Mutating a minibinder against a DUF1828 protein

The target is the DUF1828 domain-containing protein from Lactobacillus amylovorus.

Target sequence: MKDNVINAVFDFTHRINDDGNYRVSFEFRADTKDIDISIATKQYRSVIDILIENHKVSAYMHGQGVVNGQQIASLIWLLNEVDLFVNKVDQMLDKEKR

Starting binder: MDFEEFIRELEEIAKRFGINEFIIKPEYRGNGIILFIIRFRDPNRPGIFIFIFMDKDLDSIVKRFEERLEKLAERVPRPPPP

This is the structural model for those sequences.
């Protein structure tokens, strides 16, 4: 079960990258198995960070300031993708605790 | 090879060379290219080592990771024999 979290991260980041509106990366630390996902604008301004550590998943959204309608539509899409991903990982981690 | 298997193979190789912790950072470049940055400390040498691979085939990266570690181990440049 724990094996699927890493694949879910790779699939999620690939999907965000394929959308084309954001810069995305993630960092995997082999000894702790911690994962840090970073999503930023093309101007390298942070949008969302997702942490998978201590058998928990959490997400933080940075303030975006003034955005136009196209940027709002893109952010709504991104927030929905993040919500789906976080819920999926949260369920995976709950199964691992058992 | 999926990504979890990729990580597990890198961990197994690293252990054979005495490397117990490493950080891997896949970075999406434009045009669908992924840059794999692997950062680690070798207990036999001072400093931090960074291997960078740009390849679509994870199996190829695993082989190249092992080959570069083999070359690093052969050289022993900082603790030379007495």
């Amino acid at each position: 079960m724990k094996d699927n979290v890493i694949n879910a991260v790779f699939d999620f980041t690939h999907r965000i990258n394929d959308d084309g509106n954001y810069r995305v990366s993630f960092e995997f630390r082999a000894d702790t198995k911690d994962i840090d996902i970073s999503i930023a604008t093309k101007q390298y301004r942070s949008v969302i960070d997702i942490l998978i550590e201590n058998h928990k998943v959490s997400a933080y959204m940075h303030g975006q300031g003034v955005v136009n309608g196209q940027q709002i539509a893109s952010l709504i899409w991104l927030l929905n993708e993040v919500d789906l991903f976080v819920n999926k990982v949260d369920q995976m981690l709950d199964k691992e605790k058992r | 090879m999926d990504f979890e298997e990729f990580i597990r193979e890198l961990e197994e190789i690293a252990k054979r060379f005495g490397i117990n912790e490493f950080i891997i950072k896949p970075e999406y470049r434009g045009n669908g290219i992924i840059l794999f940055i692997i950062r680690f400390r070798d207990p036999n040498r001072p400093g931090i080592f960074i291997f960078i691979f740009m390849d679509k085939d994870l199996d190829s990266i695993v082989k190249r990771f092992e080959e570069r570690l083999e070359k690093l181990a052969e050289r022993v440049p900082r603790p030379p024999p007495p």

All structures and mutation effects here are computed, not measured.

Q: The starting binder is our reference, the design to beat. Its Asn20 grazes target Asp31, while its Tyr28 hydrogen-bonds to target Thr13 and His14 and rests against both, plus Asn17 and Val24. Is predicted binding lower or higher after N20D+Y28I?

A: Lower, with no reliable placement on the target. Isoleucine lacks tyrosine's ring and hydroxyl, and the new aspartate may repel target Asp31.

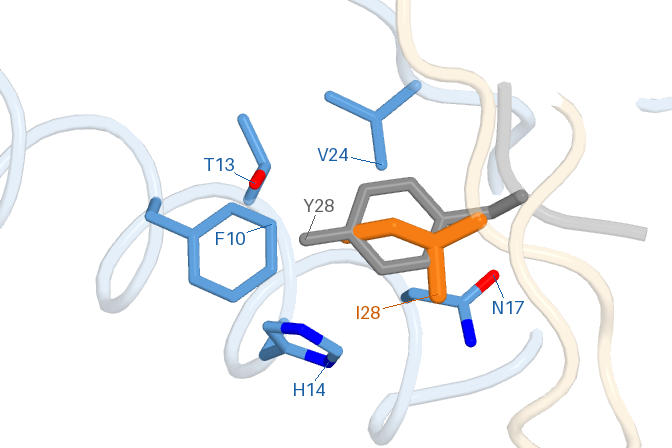
Y28I (old side chain gray, new orange) beside target Thr13, His14, Asn17 and Val24 (blue). The close-ups each come from a single predicted structure, whose polar contacts are dashed; some don't hold up in repeat predictions, and the text doesn't count them.

Q: Binder Glu4, in the first helix, touches target Ile6 and makes a backbone hydrogen bond to Asn7. Is E4D+Y28Q, which also replaces the tyrosine, bad news for predicted binding?

A: Yes, very bad news, and the pose is uncertain. Glutamine can hydrogen-bond but lacks a ring's broad surface, while aspartate suits helices less than glutamate.

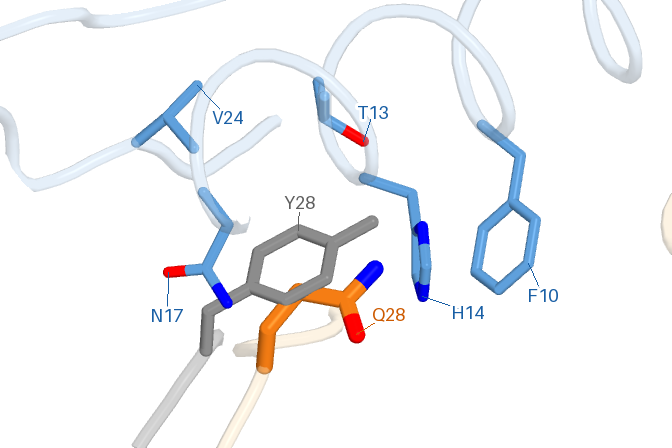
Y28Q beside target Thr13, His14, Asn17 and Val24.

Q: Binder Glu11 forms a salt bridge with target Lys33. Should I expect E11F+Y28Q to leave modelled binding intact, or change it?

A: Change it, much for the worse. No dependable pose emerges. The variant gives up both the charge pair and the tyrosine, so either loss may be responsible.

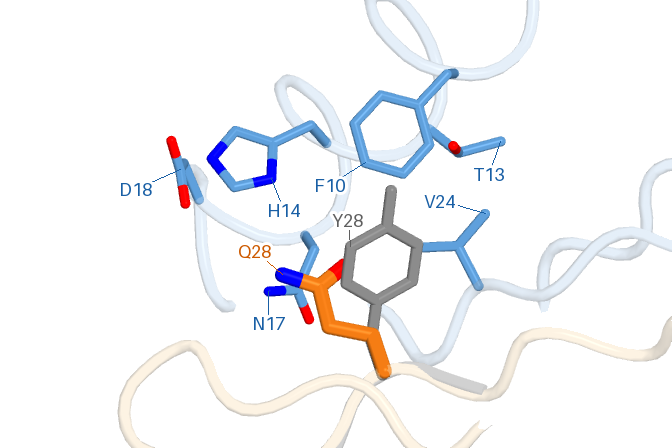
Y28Q, overlaid on the reference pose, near target Thr13, His14, Asn17 and Val24.

Q: Binder Lys25, on the same strand as Tyr28, brushes target Ser25, Phe26 and Glu27. Is predicted binding lower or higher after K25R+Y28D?

A: Far lower, without a trustworthy pose. Arginine preserves the charge, so suspicion falls on the short, charged aspartate replacing a well-packed ring.

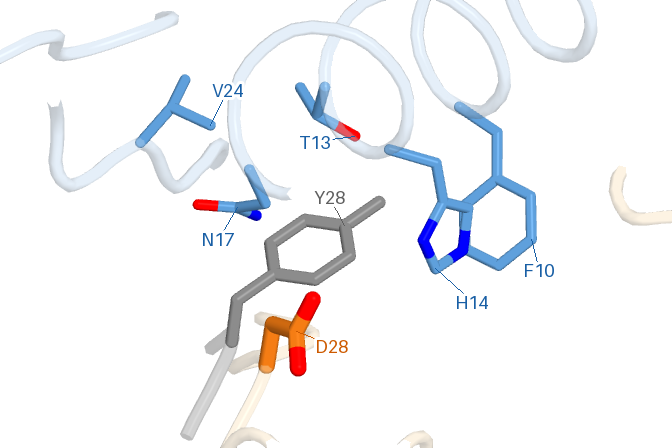
Y28D beside target Thr13, His14, Asn17 and Val24.

Q: Binder Ile7, in the first helix, lies against target Phe28. Is I7E bad news for computed binding?

A: Yes, very bad news, and the binder has no clear placement. This lone mutation suggests that target Phe28 needs a nonpolar neighbor, since burying a carboxylate there would be costly.

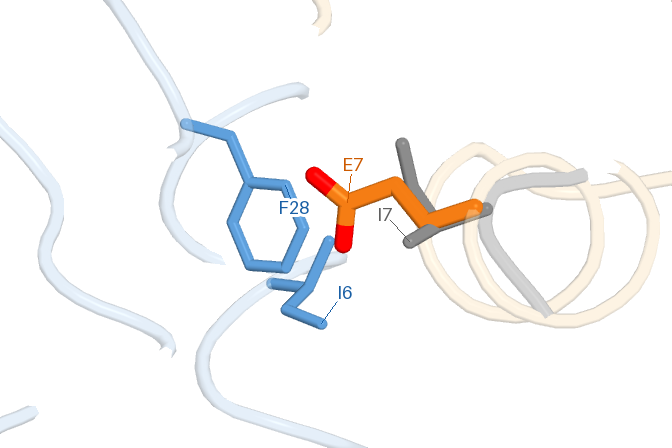
I7E, overlaid on the reference pose, near target Ile6 and Phe28.

Q: Binder Ile24 touches target Phe28 and pairs with its backbone, while binder Glu4 meets target Ile6 and Asn7. Should I expect E4Y+I24E to preserve predicted binding, or change it?

A: Change it, much for the worse, leaving the pose unresolved. Another charge beside target Phe28 is the likely problem, although the two mutations are not separated.

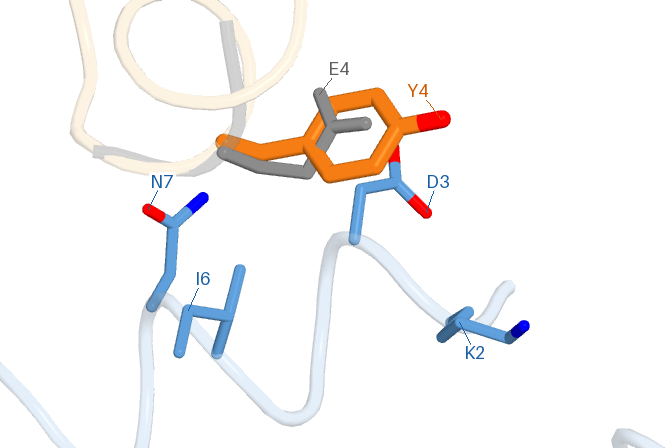
E4Y near target Lys2, Asp3, Ile6 and Asn7.

Q: Binder Lys25 only skims the target strand from Ser25 to Glu27. Is predicted binding lower or higher after K25F?

A: Lower, with no convincing pose. Such light contact hardly explains the drop, but the lysine's positive charge may help near target Glu27.

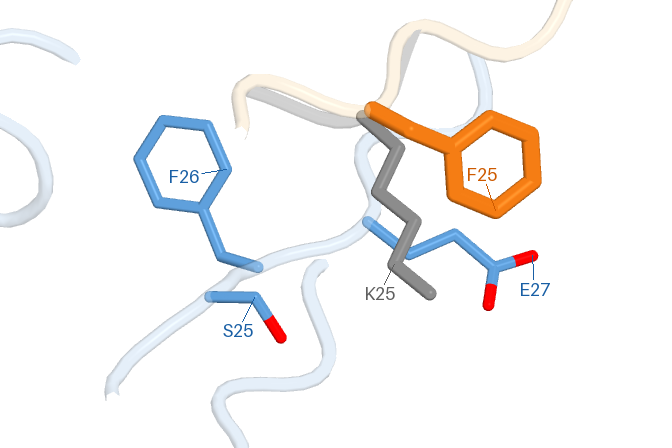
K25F beside target Ser25, Phe26 and Glu27.

Q: Binder Asp2 hydrogen-bonds to target Asn7, as does the backbone of binder Phe3, whose ring meets target Ile6, Phe10 and Phe26. Is D2E+F3H bad news for modelled binding?

A: Yes, it's bad news, and the placement is doubtful. Histidine brings polarity to a greasy patch, and the longer glutamate may fit target Asn7 poorly.

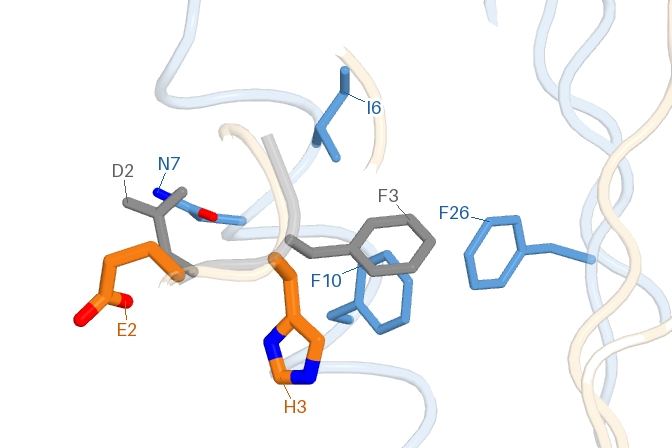
D2E+F3H beside target Ile6, Asn7, Phe10 and Phe26.

Q: At those same two binder positions, should I expect D2Y+F3Q to leave predicted binding intact, or change it?

A: Change it, much for the worse. No reliable pose appears. Losing the aspartate's hydrogen bond to target Asn7 could be the cause, as could placing an amide among hydrophobic residues.

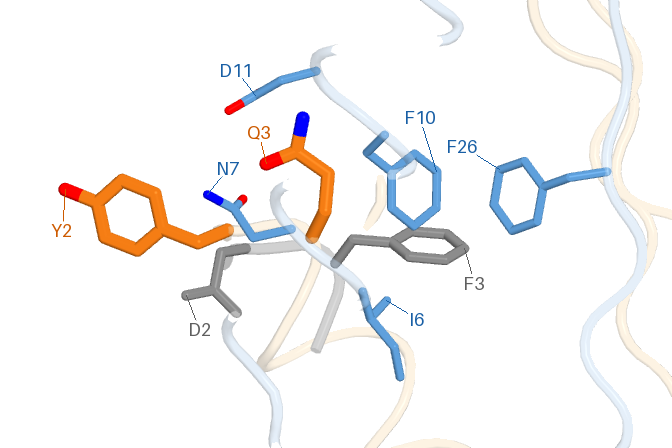
D2Y+F3Q beside target Ile6, Asn7, Phe10 and Phe26.

Q: Binder Glu11 pairs with target Lys33, and binder Tyr28 hydrogen-bonds to target Thr13 and His14. Is computed binding lower or higher after E11A+Y28F?

A: Lower, and the pose is uncertain. The ring survives, so the missing hydroxyl, the missing salt bridge or both probably matter.

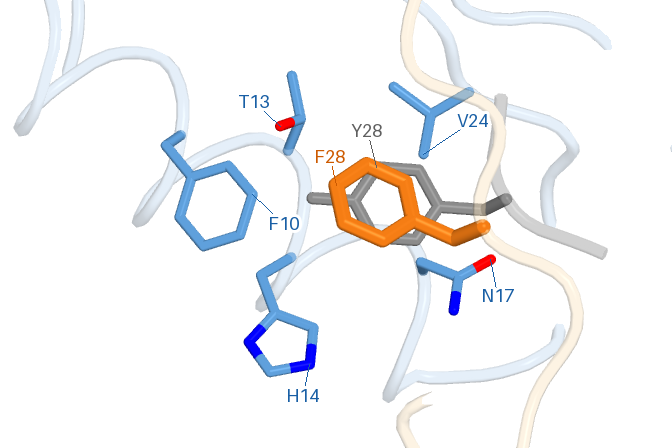
Y28F beside target Thr13, His14, Asn17 and Val24.

Q: Returning to binder Lys25 and its glancing contact with target Ser25 through Glu27, is K25D bad news for predicted binding?

A: Yes, very bad news, with no settled placement. Reversing the charge costs more than removing it did, which fits repulsion from target Glu27. Aspartate is also a poor strand former.

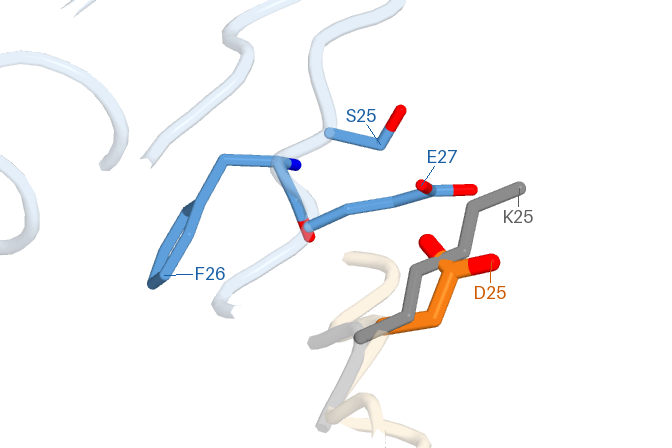
K25D beside target Ser25, Phe26 and Glu27.

Q: Binder Phe3 sits against target Ile6, Phe10 and Phe26, whereas binder Arg8 has no lasting target contact. Should I expect F3S+R8S to preserve modelled binding, or change it?

A: Change it, much for the worse, without a credible pose. A hydroxyl may suit the hydrophobic patch poorly, or two serines may weaken the binder's helix.

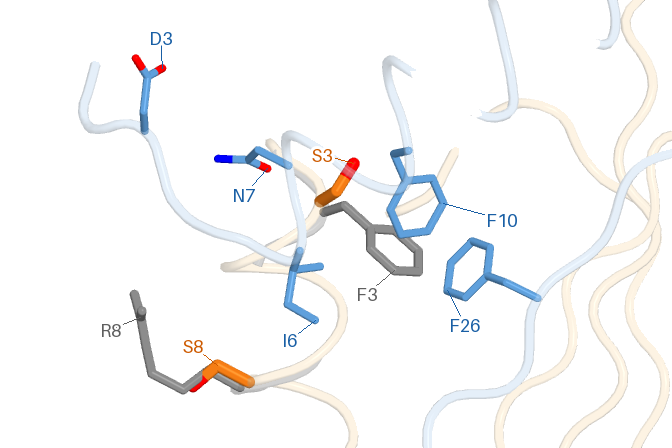
F3S+R8S with target Ile6, Asn7, Phe10 and Phe26.

Q: Binder Glu21, in a loop, touches the similarly charged target Asp31. Is predicted binding lower or higher after E21D?

A: Higher, and this variant becomes the reference. Binder Asp21 remains near target Asp31 but now hydrogen-bonds to its backbone and forms a salt bridge with target Arg29. The shorter side chain seems to position its charge better.

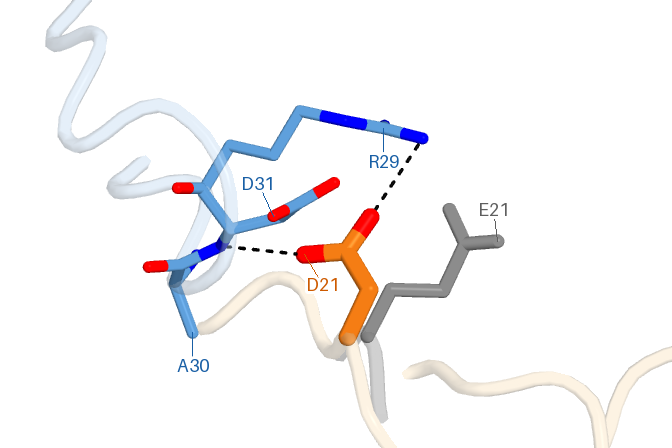
E21D beside target Arg29, Ala30 and Asp31.

Q: With binder Asp21 engaging target Arg29 and Asp31, and binder Phe3 on the hydrophobic patch, is F3A+D21K bad news for computed binding?

A: Yes, very bad news, and the pose becomes unreliable. Lysine may repel target Arg29, while alanine offers less packing surface. Their shares of the loss are unknown.

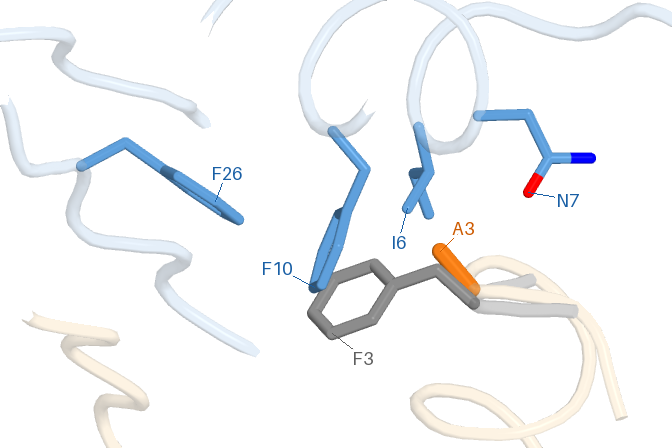
F3A beside target Ile6, Asn7, Phe10 and Phe26.

Q: Binder Phe22 and Ile24 touch target Ala30 and Phe28, respectively, and pair with their backbones. Should I expect F22I+I24P to leave predicted binding intact, or change it?

A: Change it, much for the worse, with no clear placement. Proline has no backbone NH to donate and probably disrupts the strand pairing, though the isoleucine may contribute.

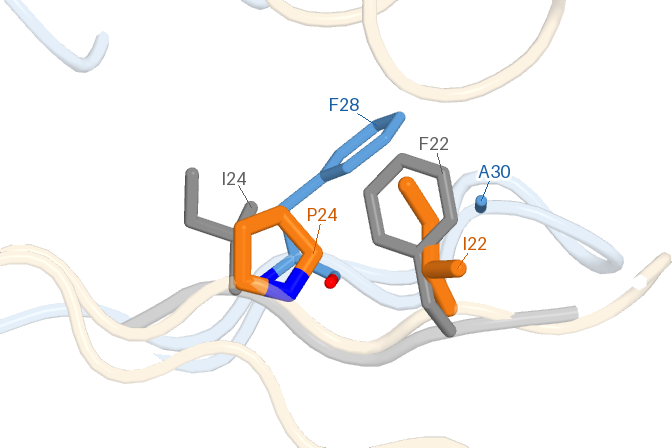
F22I+I24P, overlaid on the reference pose, near target Phe28 and Ala30.

Q: Binder Ile24 contacts target Phe28 through both side chain and backbone, while binder Asp42 has no steady target partner. Is modelled binding lower or higher after I24L+D42A?

A: Higher, so both mutations enter the reference. Binder Leu24 keeps the backbone bond but packs less against target Phe28, and binder Ala42 stays clear of the target. Binder Ile7 gains contact with target Ile6, while binder Asp21 loses its salt bridge and hydrogen bond. These mixed changes do not readily explain the gain.

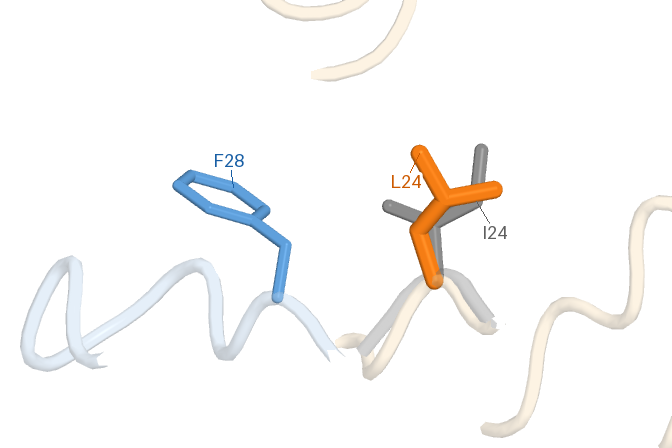
I24L beside target Phe28.

Q: Binder Phe3 covers target Ile6, Phe10 and Phe26, and binder Glu4 now touches target Asn4 and Ile6. Is F3G+E4Y bad news for predicted binding?

A: No, it's good news, and both mutations are carried forward. Binder Gly3 loses the ring's contacts, binder Tyr4 reaches target Met1, Asn4 and Ile6, and both keep their backbone bonds to target Asn7. Perhaps the helix seats differently, though neither mutation can take sole credit. Phe3 is evidently dispensable in this setting, and the earlier loss with E4Y+I24E points more firmly to Glu24.

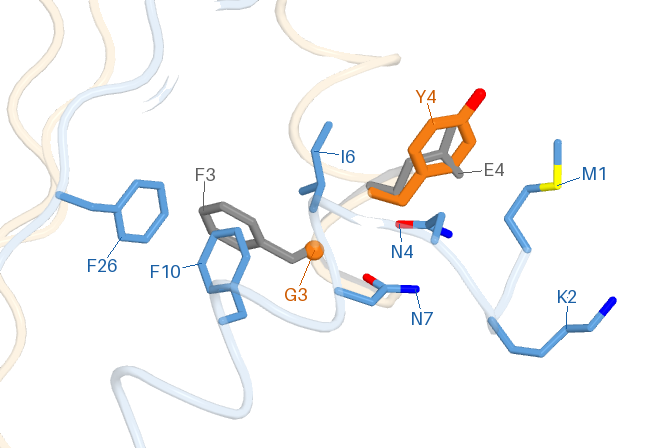
F3G+E4Y beside target Met1, Asn4, Ile6, Asn7, Phe10 and Phe26.

Q: Binder Pro26 rests on target Phe10 and Phe26 and pairs with the latter's backbone. Should I expect P26V to leave computed binding intact, or change it?

A: Change it, for the better, giving a new reference. Binder Val26 keeps those contacts, and binder Phe22 now also reaches target Phe28. Valine favors strands and may make the pairing more regular while remaining nonpolar.

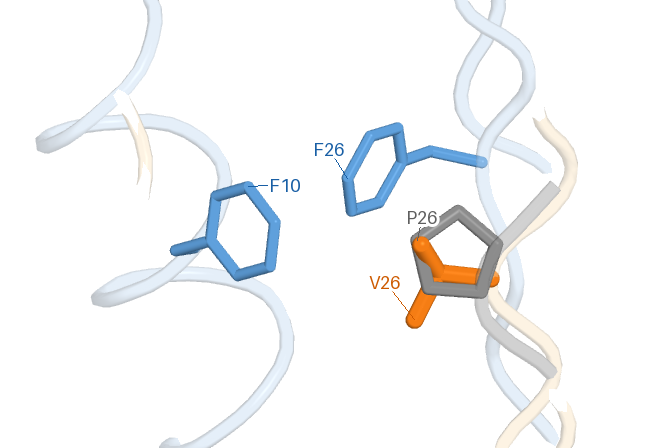
P26V beside target Phe10 and Phe26.

Q: Binder Tyr4 lies against target Asn4 and Ile6, with its backbone bonded to Asn7. Is predicted binding lower or higher after Y4L?

A: Neither; it is essentially the same, so the reference keeps tyrosine. Leucine loses the side-chain contacts but retains the backbone bond, suggesting that the ring's packing adds little.

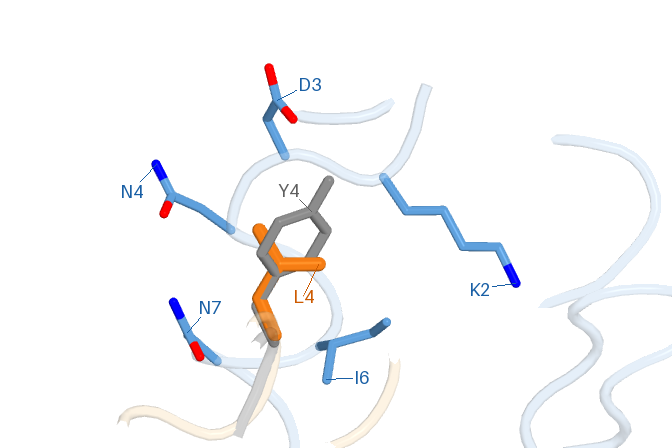
Y4L near target Asn4, Ile6 and Asn7.

The best design carries F3G+E4Y+E21D+I24L+P26V+D42A. It has a confidently modelled interface and is predicted to bind far better than the start.

Final binder: MDGYEFIRELEEIAKRFGINDFILKVEYRGNGIILFIIRFRAPNRPGIFIFIFMDKDLDSIVKRFEERLEKLAERVPRPPPP

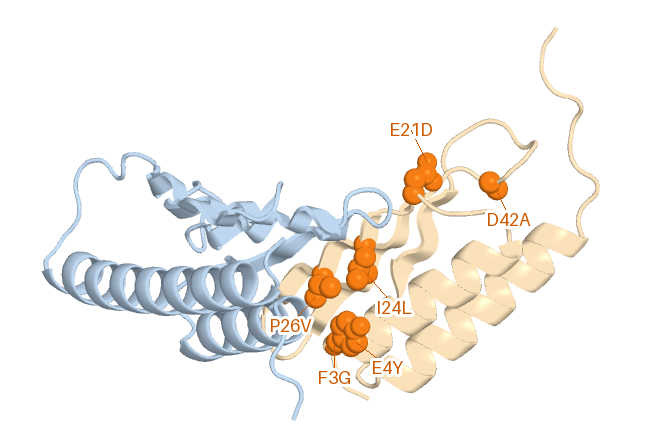
The final complex, target pale blue and binder pale orange, with mutated side chains as orange spheres.

The predictions favor a binder that pairs its backbone along the target's strand, with binder Phe22, Leu24, Val26 and Tyr28 bonded to target Ala30, Phe28, Phe26 and Val24. They favor nonpolar side chains at binder positions 7 and 24, around target Phe28, and valine over proline at binder position 26. Binder Tyr28, with its ring and hydroxyl near target Thr13 and His14, looks worth keeping, although it was never replaced alone.

Among the binder's polar residues, the predictions favor lysine at 25, near target Glu27, and aspartate over glutamate at 21. The final model also has binder Glu11 and Arg39 forming salt bridges with target Lys33 and Glu27. Binder positions 2 to 4 hydrogen-bond to target Asn7, and glycine at 3 works alongside tyrosine or leucine at 4. The changes to avoid appear to be acids at binder positions 7, 24 and 25, proline at 24, and probably polar side chains at 3.